Changing a minibinder against a Cotesia replication factor-A domain

The starting design is a 65-residue helical minibinder that rests three helices against the strands and loops of its target. That target is a replication factor-A protein 1 N-terminal domain-containing protein from Cotesia, possibly just one domain of it.

Target sequence: MDPILSWRAMEQITEQGLKVEKPNLQFLGFKKVMCADKERYRVFLNDGITGNSFAMLAPELNHLITNNILTMYSIIQINRYGLSEAKKGDEIINVMVILDLKIQRPGREVPGEINFASE

Starting design: NFSLSPLEFFVKLYLRNPEGFEKLIESVSKYEDDDDPDIRKLARRIKKDKEKAKAIAQKIIKANQ

The two are predicted to dock like this:
Amino acid sequence: MDPILSWRAMEQITEQGLKVEKPNLQFLGFKKVMCADKERYRVFLNDGITGNSFAMLAPELNHLITNNILTMYSIIQINRYGLSEAKKGDEIINVMVILDLKIQRPGREVPGEINFASE
Amino acid sequence: NFSLSPLEFFVKLYLRNPEGFEKLIESVSKYEDDDDPDIRKLARRIKKDKEKAKAIAQKIIKANQ
């Protein structure tokens, strides 16, 4: 039985500021950023309907990225997170600060999308 | 198994909710114009994968008509 994504969770959390209990989401990718001289990872998530990058890993979870444990298209459950406000243009958005997650299914890239001749 | 390839998973998502899947593609496509080239590349890859799944799902639907 495949994991079911928590449809509308991304909108409810990041746009409406609601605390959705333990959402099931799909990890799409990451961007490394430096915040106050600390390595942080901004992460792309989707709920099957909405995908955005209004999420960051707590530093304690950085090892999931650096050790290649959390990979593209992994299905995860967010067990604990906080919300932080940020400005995007004229809007106030909510950013998930992920404190604990469980990888329900490890991800992998779509076959045939990786060119053998590239680096 | 319990393990589906990402493509099989996306095909199933489309078949269950085509409108929602289209909205997902649209939401990701906004990042194709992001200021960060790494984010643009990621968004293009995700969109390409999702469009591939949509094409497969649409063929399945047509074959069952």

All structures and outcomes here are computed, so every verdict on binding is a prediction rather than a measurement.

On binder helix 1, Pro6, Phe9 and Phe10 cover a patch that includes target Leu5, Tyr73 and Ile75. Helix 2 follows the target loop from Gly48 to Ser53, where binder Leu24 makes a backbone hydrogen bond to target Ile49. Helix 3 lays Ile39, Leu42 and Ile46 across the target strands around Leu28 and Phe44. Salt bridges reach target Asp2, Lys31 and Glu113.

Each mutant is made from the working design, meaning the best one so far, and is compared with it. All changes are in the binder.

1. Ile39Val + Arg45Asn. Both sit in helix 3, where Ile39 lies against target Lys31 and Phe44, and Arg45 only brushes target Met72, Tyr73 and Glu109. The mutant scores far below the working design, and no reliable bound arrangement emerges. Both replacements are shorter and less favorable in a helix, but the two effects cannot be separated.

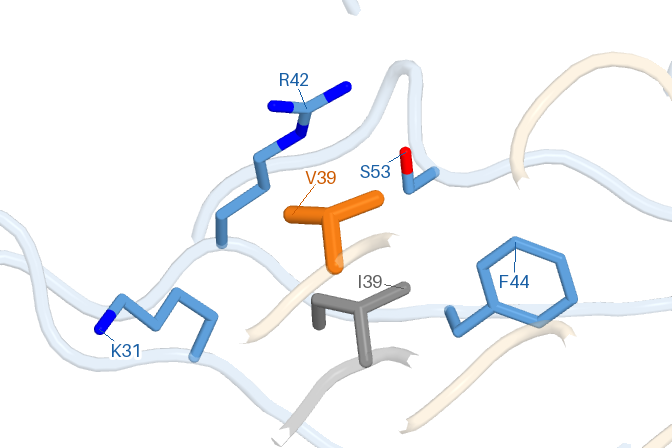
Ile39Val near target Lys31, Arg42 and Phe44, with the old side chain gray, the new one orange and target residues blue, as in all the close-ups. Each close-up shows one of several predicted models, with close polar atoms joined by dashes; some don't hold up in repeat predictions, and the text doesn't count them.

2. Ile46Val. This helix 3 isoleucine rests on target Leu28. The result is about level with the working design, which stays as it is. Valine still reaches target Leu28 and adds Tyr73, while binder Leu42 also picks up target Leu28. The patch seems to tolerate a slightly smaller hydrophobic residue, perhaps because a neighbor shares the job.

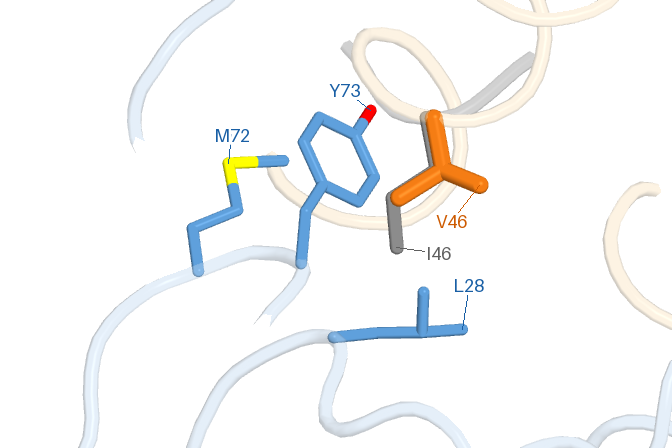
Ile46Val with target Leu28, Met72 and Tyr73.

3. Phe2Tyr + Phe9Trp. Phe2, in the N-terminal loop, grazes target Met1, Asp2 and Arg105, while Phe9 in helix 1 sits against target Asp2, Leu5 and Ile75. Together they score far below the working design, leaving the binder without a dependable placement. Tryptophan may be too bulky for the Phe9 site, though the tyrosine could also contribute.

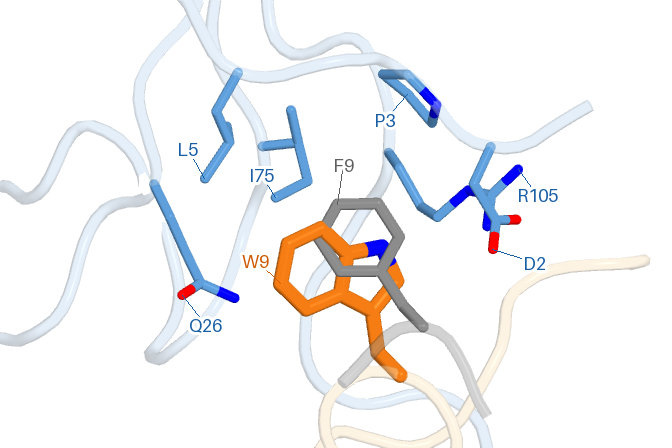
Phe9Trp among target Asp2, Leu5, Gln26 and Ile75.

4. Asp36Ile. Asp36, in the loop before helix 3, forms a salt bridge with target Lys31. This single change scores far below the working design, and the prediction cannot settle on a complex. Isoleucine cannot pair with the lysine. An aspartate just ahead of a helix often caps it too, so the binder's own shape may suffer.

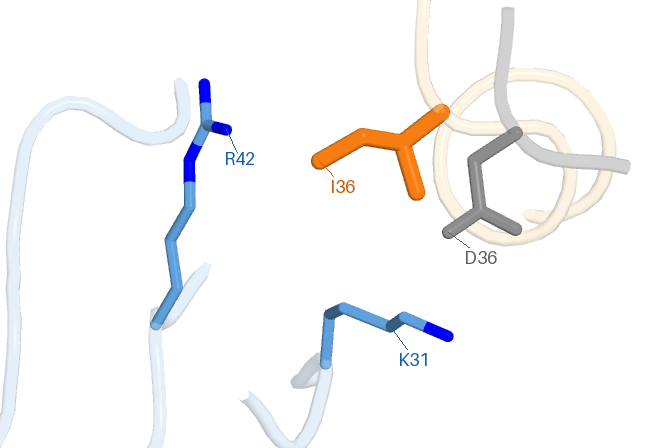
Asp36Ile beside target Lys31 and Arg42.

5. Lys48Gln. In helix 3, Lys48 lies along target Glu113 and pairs with its charge. The mutant comes in below the working design. Glutamine holds no lasting contact with the target. Elsewhere, binder Leu7 gains target Ile114 and binder Lys23 loses target Ile49. Removing a positive charge beside a glutamate is the likely cost.

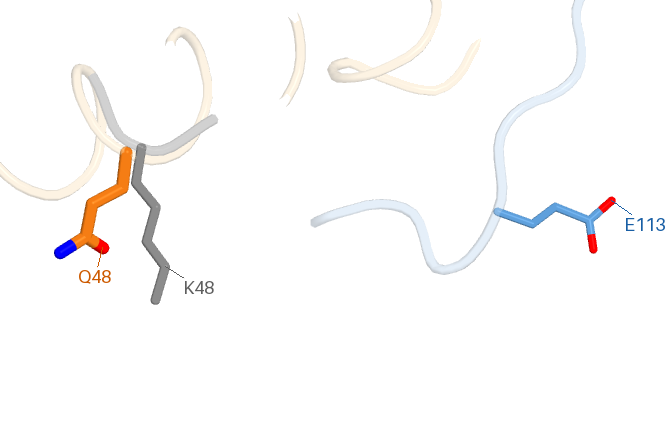
Lys48Gln and target Glu113.

6. Pro6Gln + Phe9Ser. In helix 1, Pro6 touches target Tyr73 and Arg108, and Phe9 covers target Asp2, Leu5 and Ile75. The pair lands far below the working design, with no trustworthy docking to inspect. Serine would leave a hydrophobic patch largely uncovered, which is a plausible cause, but this mutant alone cannot assign the blame.

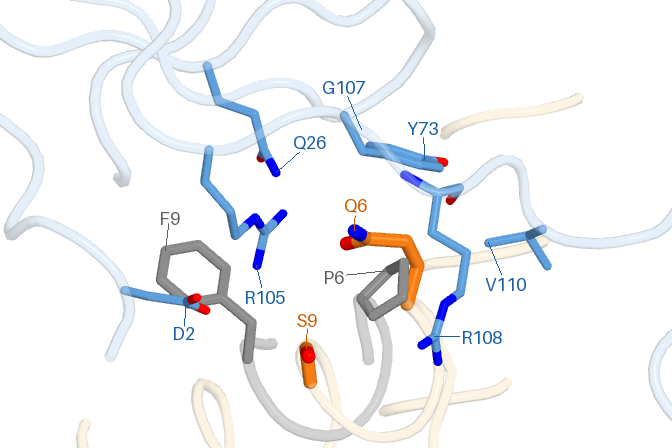
Pro6Gln + Phe9Ser with target Asp2, Gln26, Tyr73 and Arg108.

7. Tyr31Glu. This helix 2 tyrosine leans on target Phe44 and Asn52 and hydrogen bonds to the backbone of target Ser53. The mutant scores above the working design and takes its place. Glutamate keeps those contacts, adding a salt bridge to target Arg42 and another hydrogen bond to Ser53. Binder Asp34 now pairs with that arginine too, and binder Val28 reaches target Phe44. An acid probably suits this basic, polar edge better than a ring does. The gain comes despite a few lost contacts, including the bridge from binder Lys48 to target Glu113, so that bridge is not indispensable.

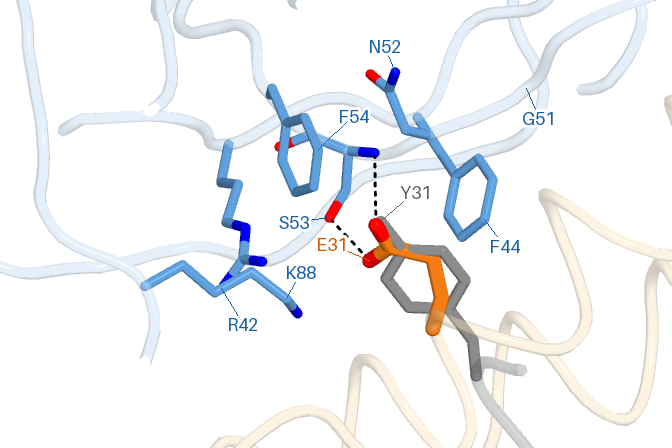
Tyr31Glu with target Arg42, Phe44, Asn52 and Ser53.

8. Ile39Met. In the current working design, Ile39 of helix 3 fits against target Lys31, Arg42 and Ser53. The outcome falls far below that design. Methionine keeps target Lys31 but trades the other two for Phe44, and binder Ala43 loses its own contact with Phe44. Methionine is also hydrophobic, so the site probably depends on isoleucine's particular size and shape. That would fit the valine in mutant 1 as well.

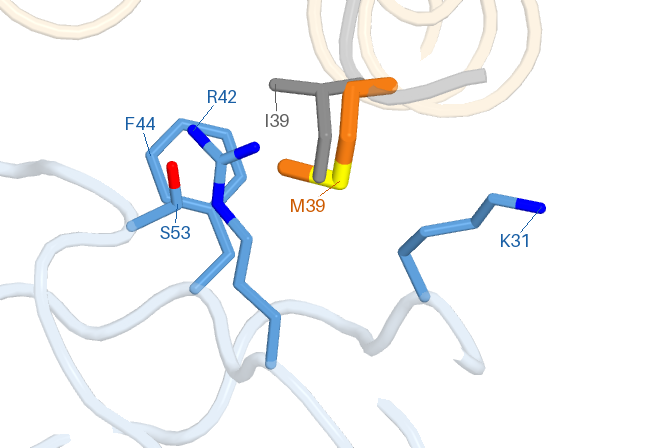
Ile39Met with target Lys31, Arg42, Phe44 and Ser53.

9. Leu4Lys + Leu24His. Leu4, in the N-terminal loop, has only glancing contact with target Asp2 and Arg108. Leu24 in helix 2 nestles against target Asn46, Gly48, Ile49 and Thr50. The combination scores far below the working design. Lys4 finds no stable partner. His24 keeps the backbone bond to target Ile49 and gains a hydrogen bond to Asn46, but loses Gly48. A polar ring may fit this loop poorly, or the lysine may be unwelcome near target arginines.

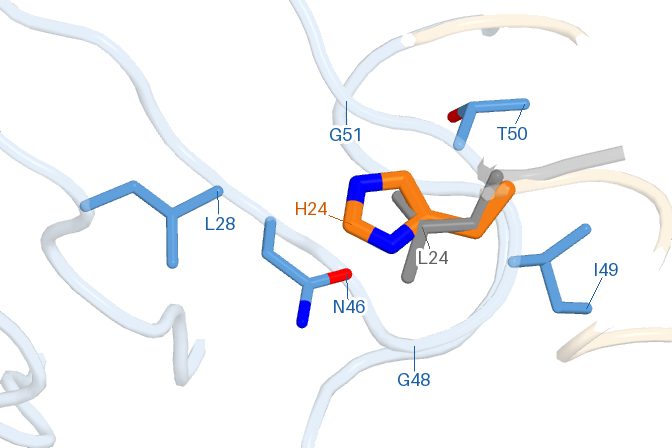
Leu24His against target Asn46, Gly48, Ile49 and Thr50.

10. Lys23Arg + Val28Glu. Both are in helix 2, with Lys23 skimming target Ile49 and Val28 touching target Phe44. This pair scores above the working design, and both changes are carried forward. Arg23 settles against target Ile49, although it comes near the like charge of target Arg8. Glu28 keeps target Phe44, reaches Gly51 and hydrogen bonds to Asn46. Farther off, binder Lys52 gains a hydrogen bond to the backbone of target Pro111. The longer side chains may seat helix 2 better, but their shares cannot be told apart here.

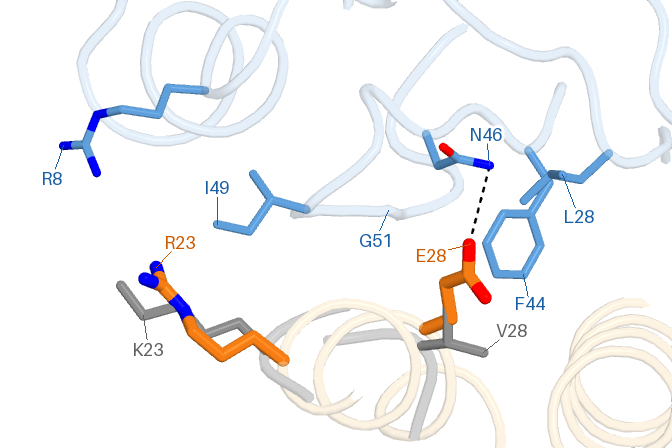
Lys23Arg + Val28Glu with target Arg8, Phe44, Asn46 and Ile49.

11. Pro6Gln. Here the helix 1 proline, still against target Tyr73 and Arg108, is changed by itself. It scores on a par with the working design and is not kept. Glutamine retains both contacts and adds hydrogen bonds to target Gln26, Arg105 and the backbone of Glu109. Losses elsewhere, including the bridge from binder Lys12 to target Asp2, may offset these. This points to Phe9Ser as the trouble in mutant 6, although the background has since changed.

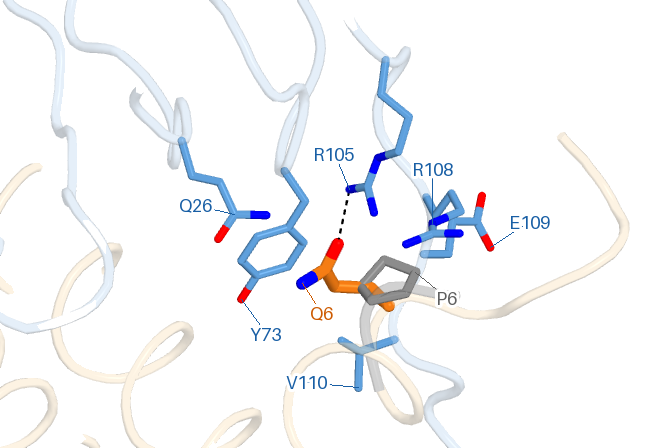
Pro6Gln with target Gln26, Tyr73, Arg105 and Glu109.

12. Leu42His. This helix 3 leucine lies over target Gly29 and Phe44. With histidine, the design drops far below the working one. The ring still meets target Phe44 and hydrogen bonds to the backbone of target Leu28, but it leaves Gly29, and several contacts from helices 1 and 2 disappear. Glycine offers a flat surface that leucine can cover closely, and a new hydrogen bond apparently does not repay losing that fit.

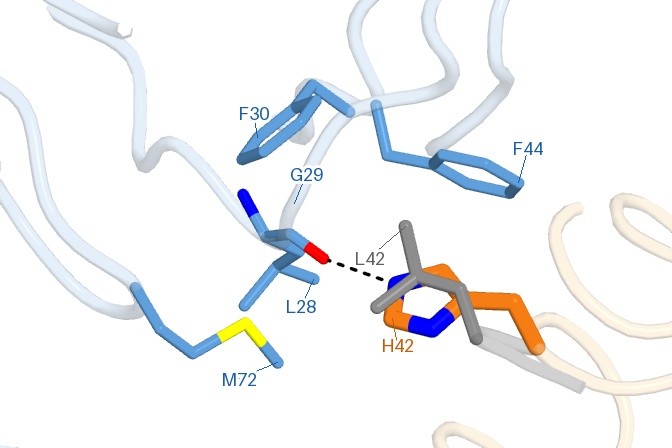
Leu42His over target Leu28, Gly29 and Phe44.

13. Glu28Val. This restores the original helix 2 residue while keeping Arg23. Glu28 touches target Phe44 and Gly51 and hydrogen bonds to Asn46. The reversion scores below the working design, so glutamate stays. Valine reaches only target Phe44, and binder Arg23 slips off target Ile49. Glu28 therefore contributes, probably through its reach and polar tip. Whether Arg23 helps remains open.

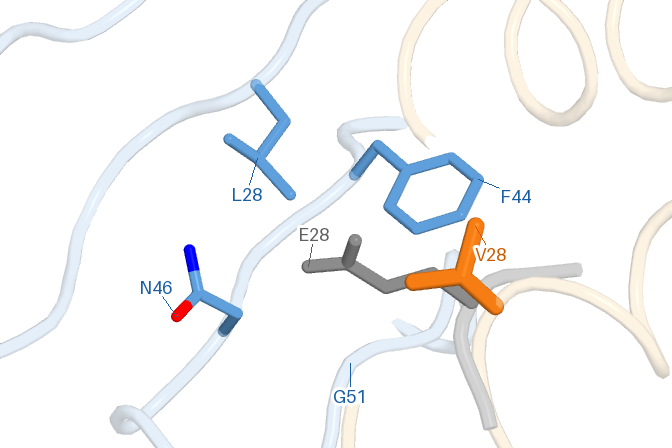
Glu28Val with target Phe44, Asn46 and Gly51.

14. Leu4Lys + Asp36Trp. Of these two loop residues, Leu4 lightly contacts target Asp2, Arg105 and Arg108, while Asp36 pairs with target Lys31. Far below the working design is where this one scores, with no convincing bound model. Losing the aspartate could be enough, as in mutant 4. Leu4Lys has now appeared in two poor mutants, but never alone.

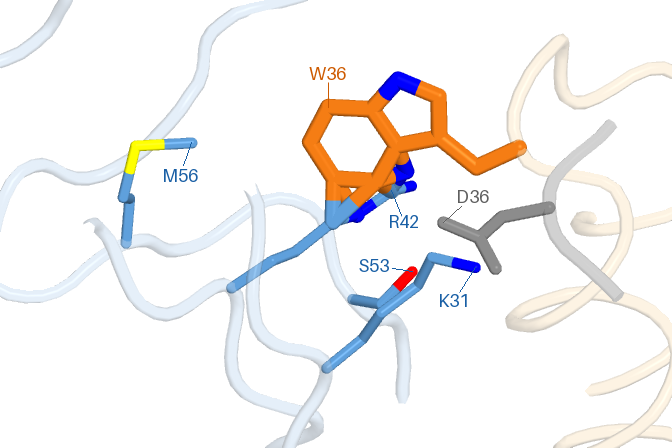
Asp36Trp near target Lys31, Arg42, Ser53 and Met56.

15. Lys52Arg. From helix 3, Lys52 hydrogen bonds to the backbone of target Pro111. The score is essentially unchanged, so lysine remains. Arginine keeps that bond and adds a salt bridge to target Glu113. An exposed charge pair at the rim may add little, since water competes for both partners.

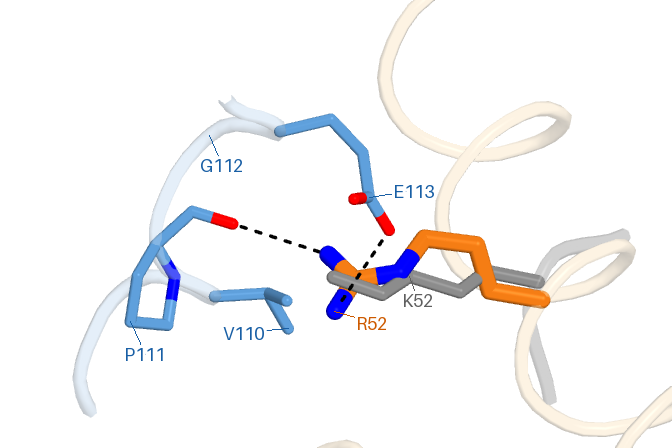
Lys52Arg beside target Pro111 and Glu113.

16. Leu7Glu. Leu7 in helix 1 makes only faint contact with target Val110. The change puts the mutant below the working design. Glutamate finds no consistent partner, and other contacts go, including binder Pro6 with target Arg108 and the hydrogen bond from binder Glu28 to target Asn46. A charge may sit badly beside the valine and shift the binder.

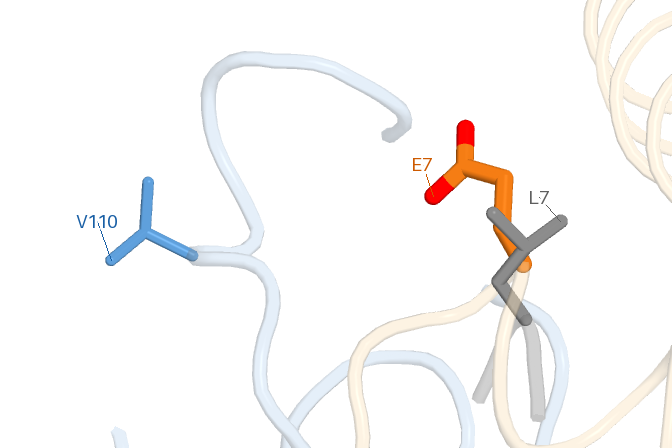
Leu7Glu next to target Val110.

17. Glu8Lys. This helix 1 glutamate has no persistent contact with the target. Reversing its charge scores above the working design, and the change is kept. Lysine makes no regular contact either. However, binder Leu4 now lies against target Ile75 and Arg105 and forms a backbone hydrogen bond with Pro106, while binder Lys52 lets go of target Pro111. The effect may be indirect, through the shape of the N-terminal loop or longer-range charge, but the contacts do not establish why.

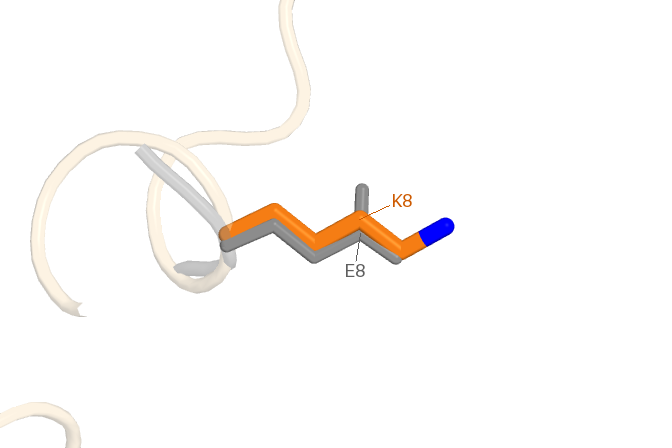
Glu8Lys, with no target residue close enough to be drawn.

The best design overall is mutant 17, carrying Glu8Lys + Lys23Arg + Val28Glu + Tyr31Glu. It scores far above the starting design, and its interface is predicted with confidence.

Final design: NFSLSPLKFFVKLYLRNPEGFERLIESESKEEDDDDPDIRKLARRIKKDKEKAKAIAQKIIKANQ

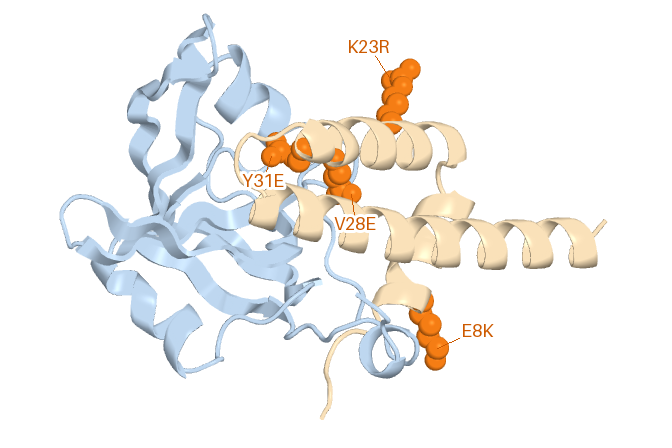
The whole final complex, with the target pale blue, the binder pale orange and the side chains that differ from the start as orange spheres.

For this target, the predictions favor a closely fitted hydrophobic center with acids along its basic edge. Binder Ile39 and Leu42 suit the surface formed by target Gly29, Lys31, Arg42 and Phe44, while position 46 accepts isoleucine or valine over target Leu28. Phe9 against target Leu5 and Ile75, and Leu24 against the loop around target Ile49, look worth keeping, though each was changed only in pairs.

Among the binder's polar positions, the predictions favor Asp36 facing target Lys31, Glu31 facing target Arg42 and Ser53, and Glu28 reaching toward target Phe44 and Asn46. The Glu28 hydrogen bond is absent from the final model, so its length may matter as much as its tip. Lysine is preferred to glutamine at 48, near target Glu113, and to glutamate at 8, away from the contact surface. Positions 6 and 52 allow some latitude.

The changes to avoid, going by the predictions, are hydrophobic replacements for Asp36, methionine at 39, histidine at 42 and an acid at 7. An extra modelled hydrogen bond or salt bridge is not enough reason to keep a change, especially if it disturbs the packing around it.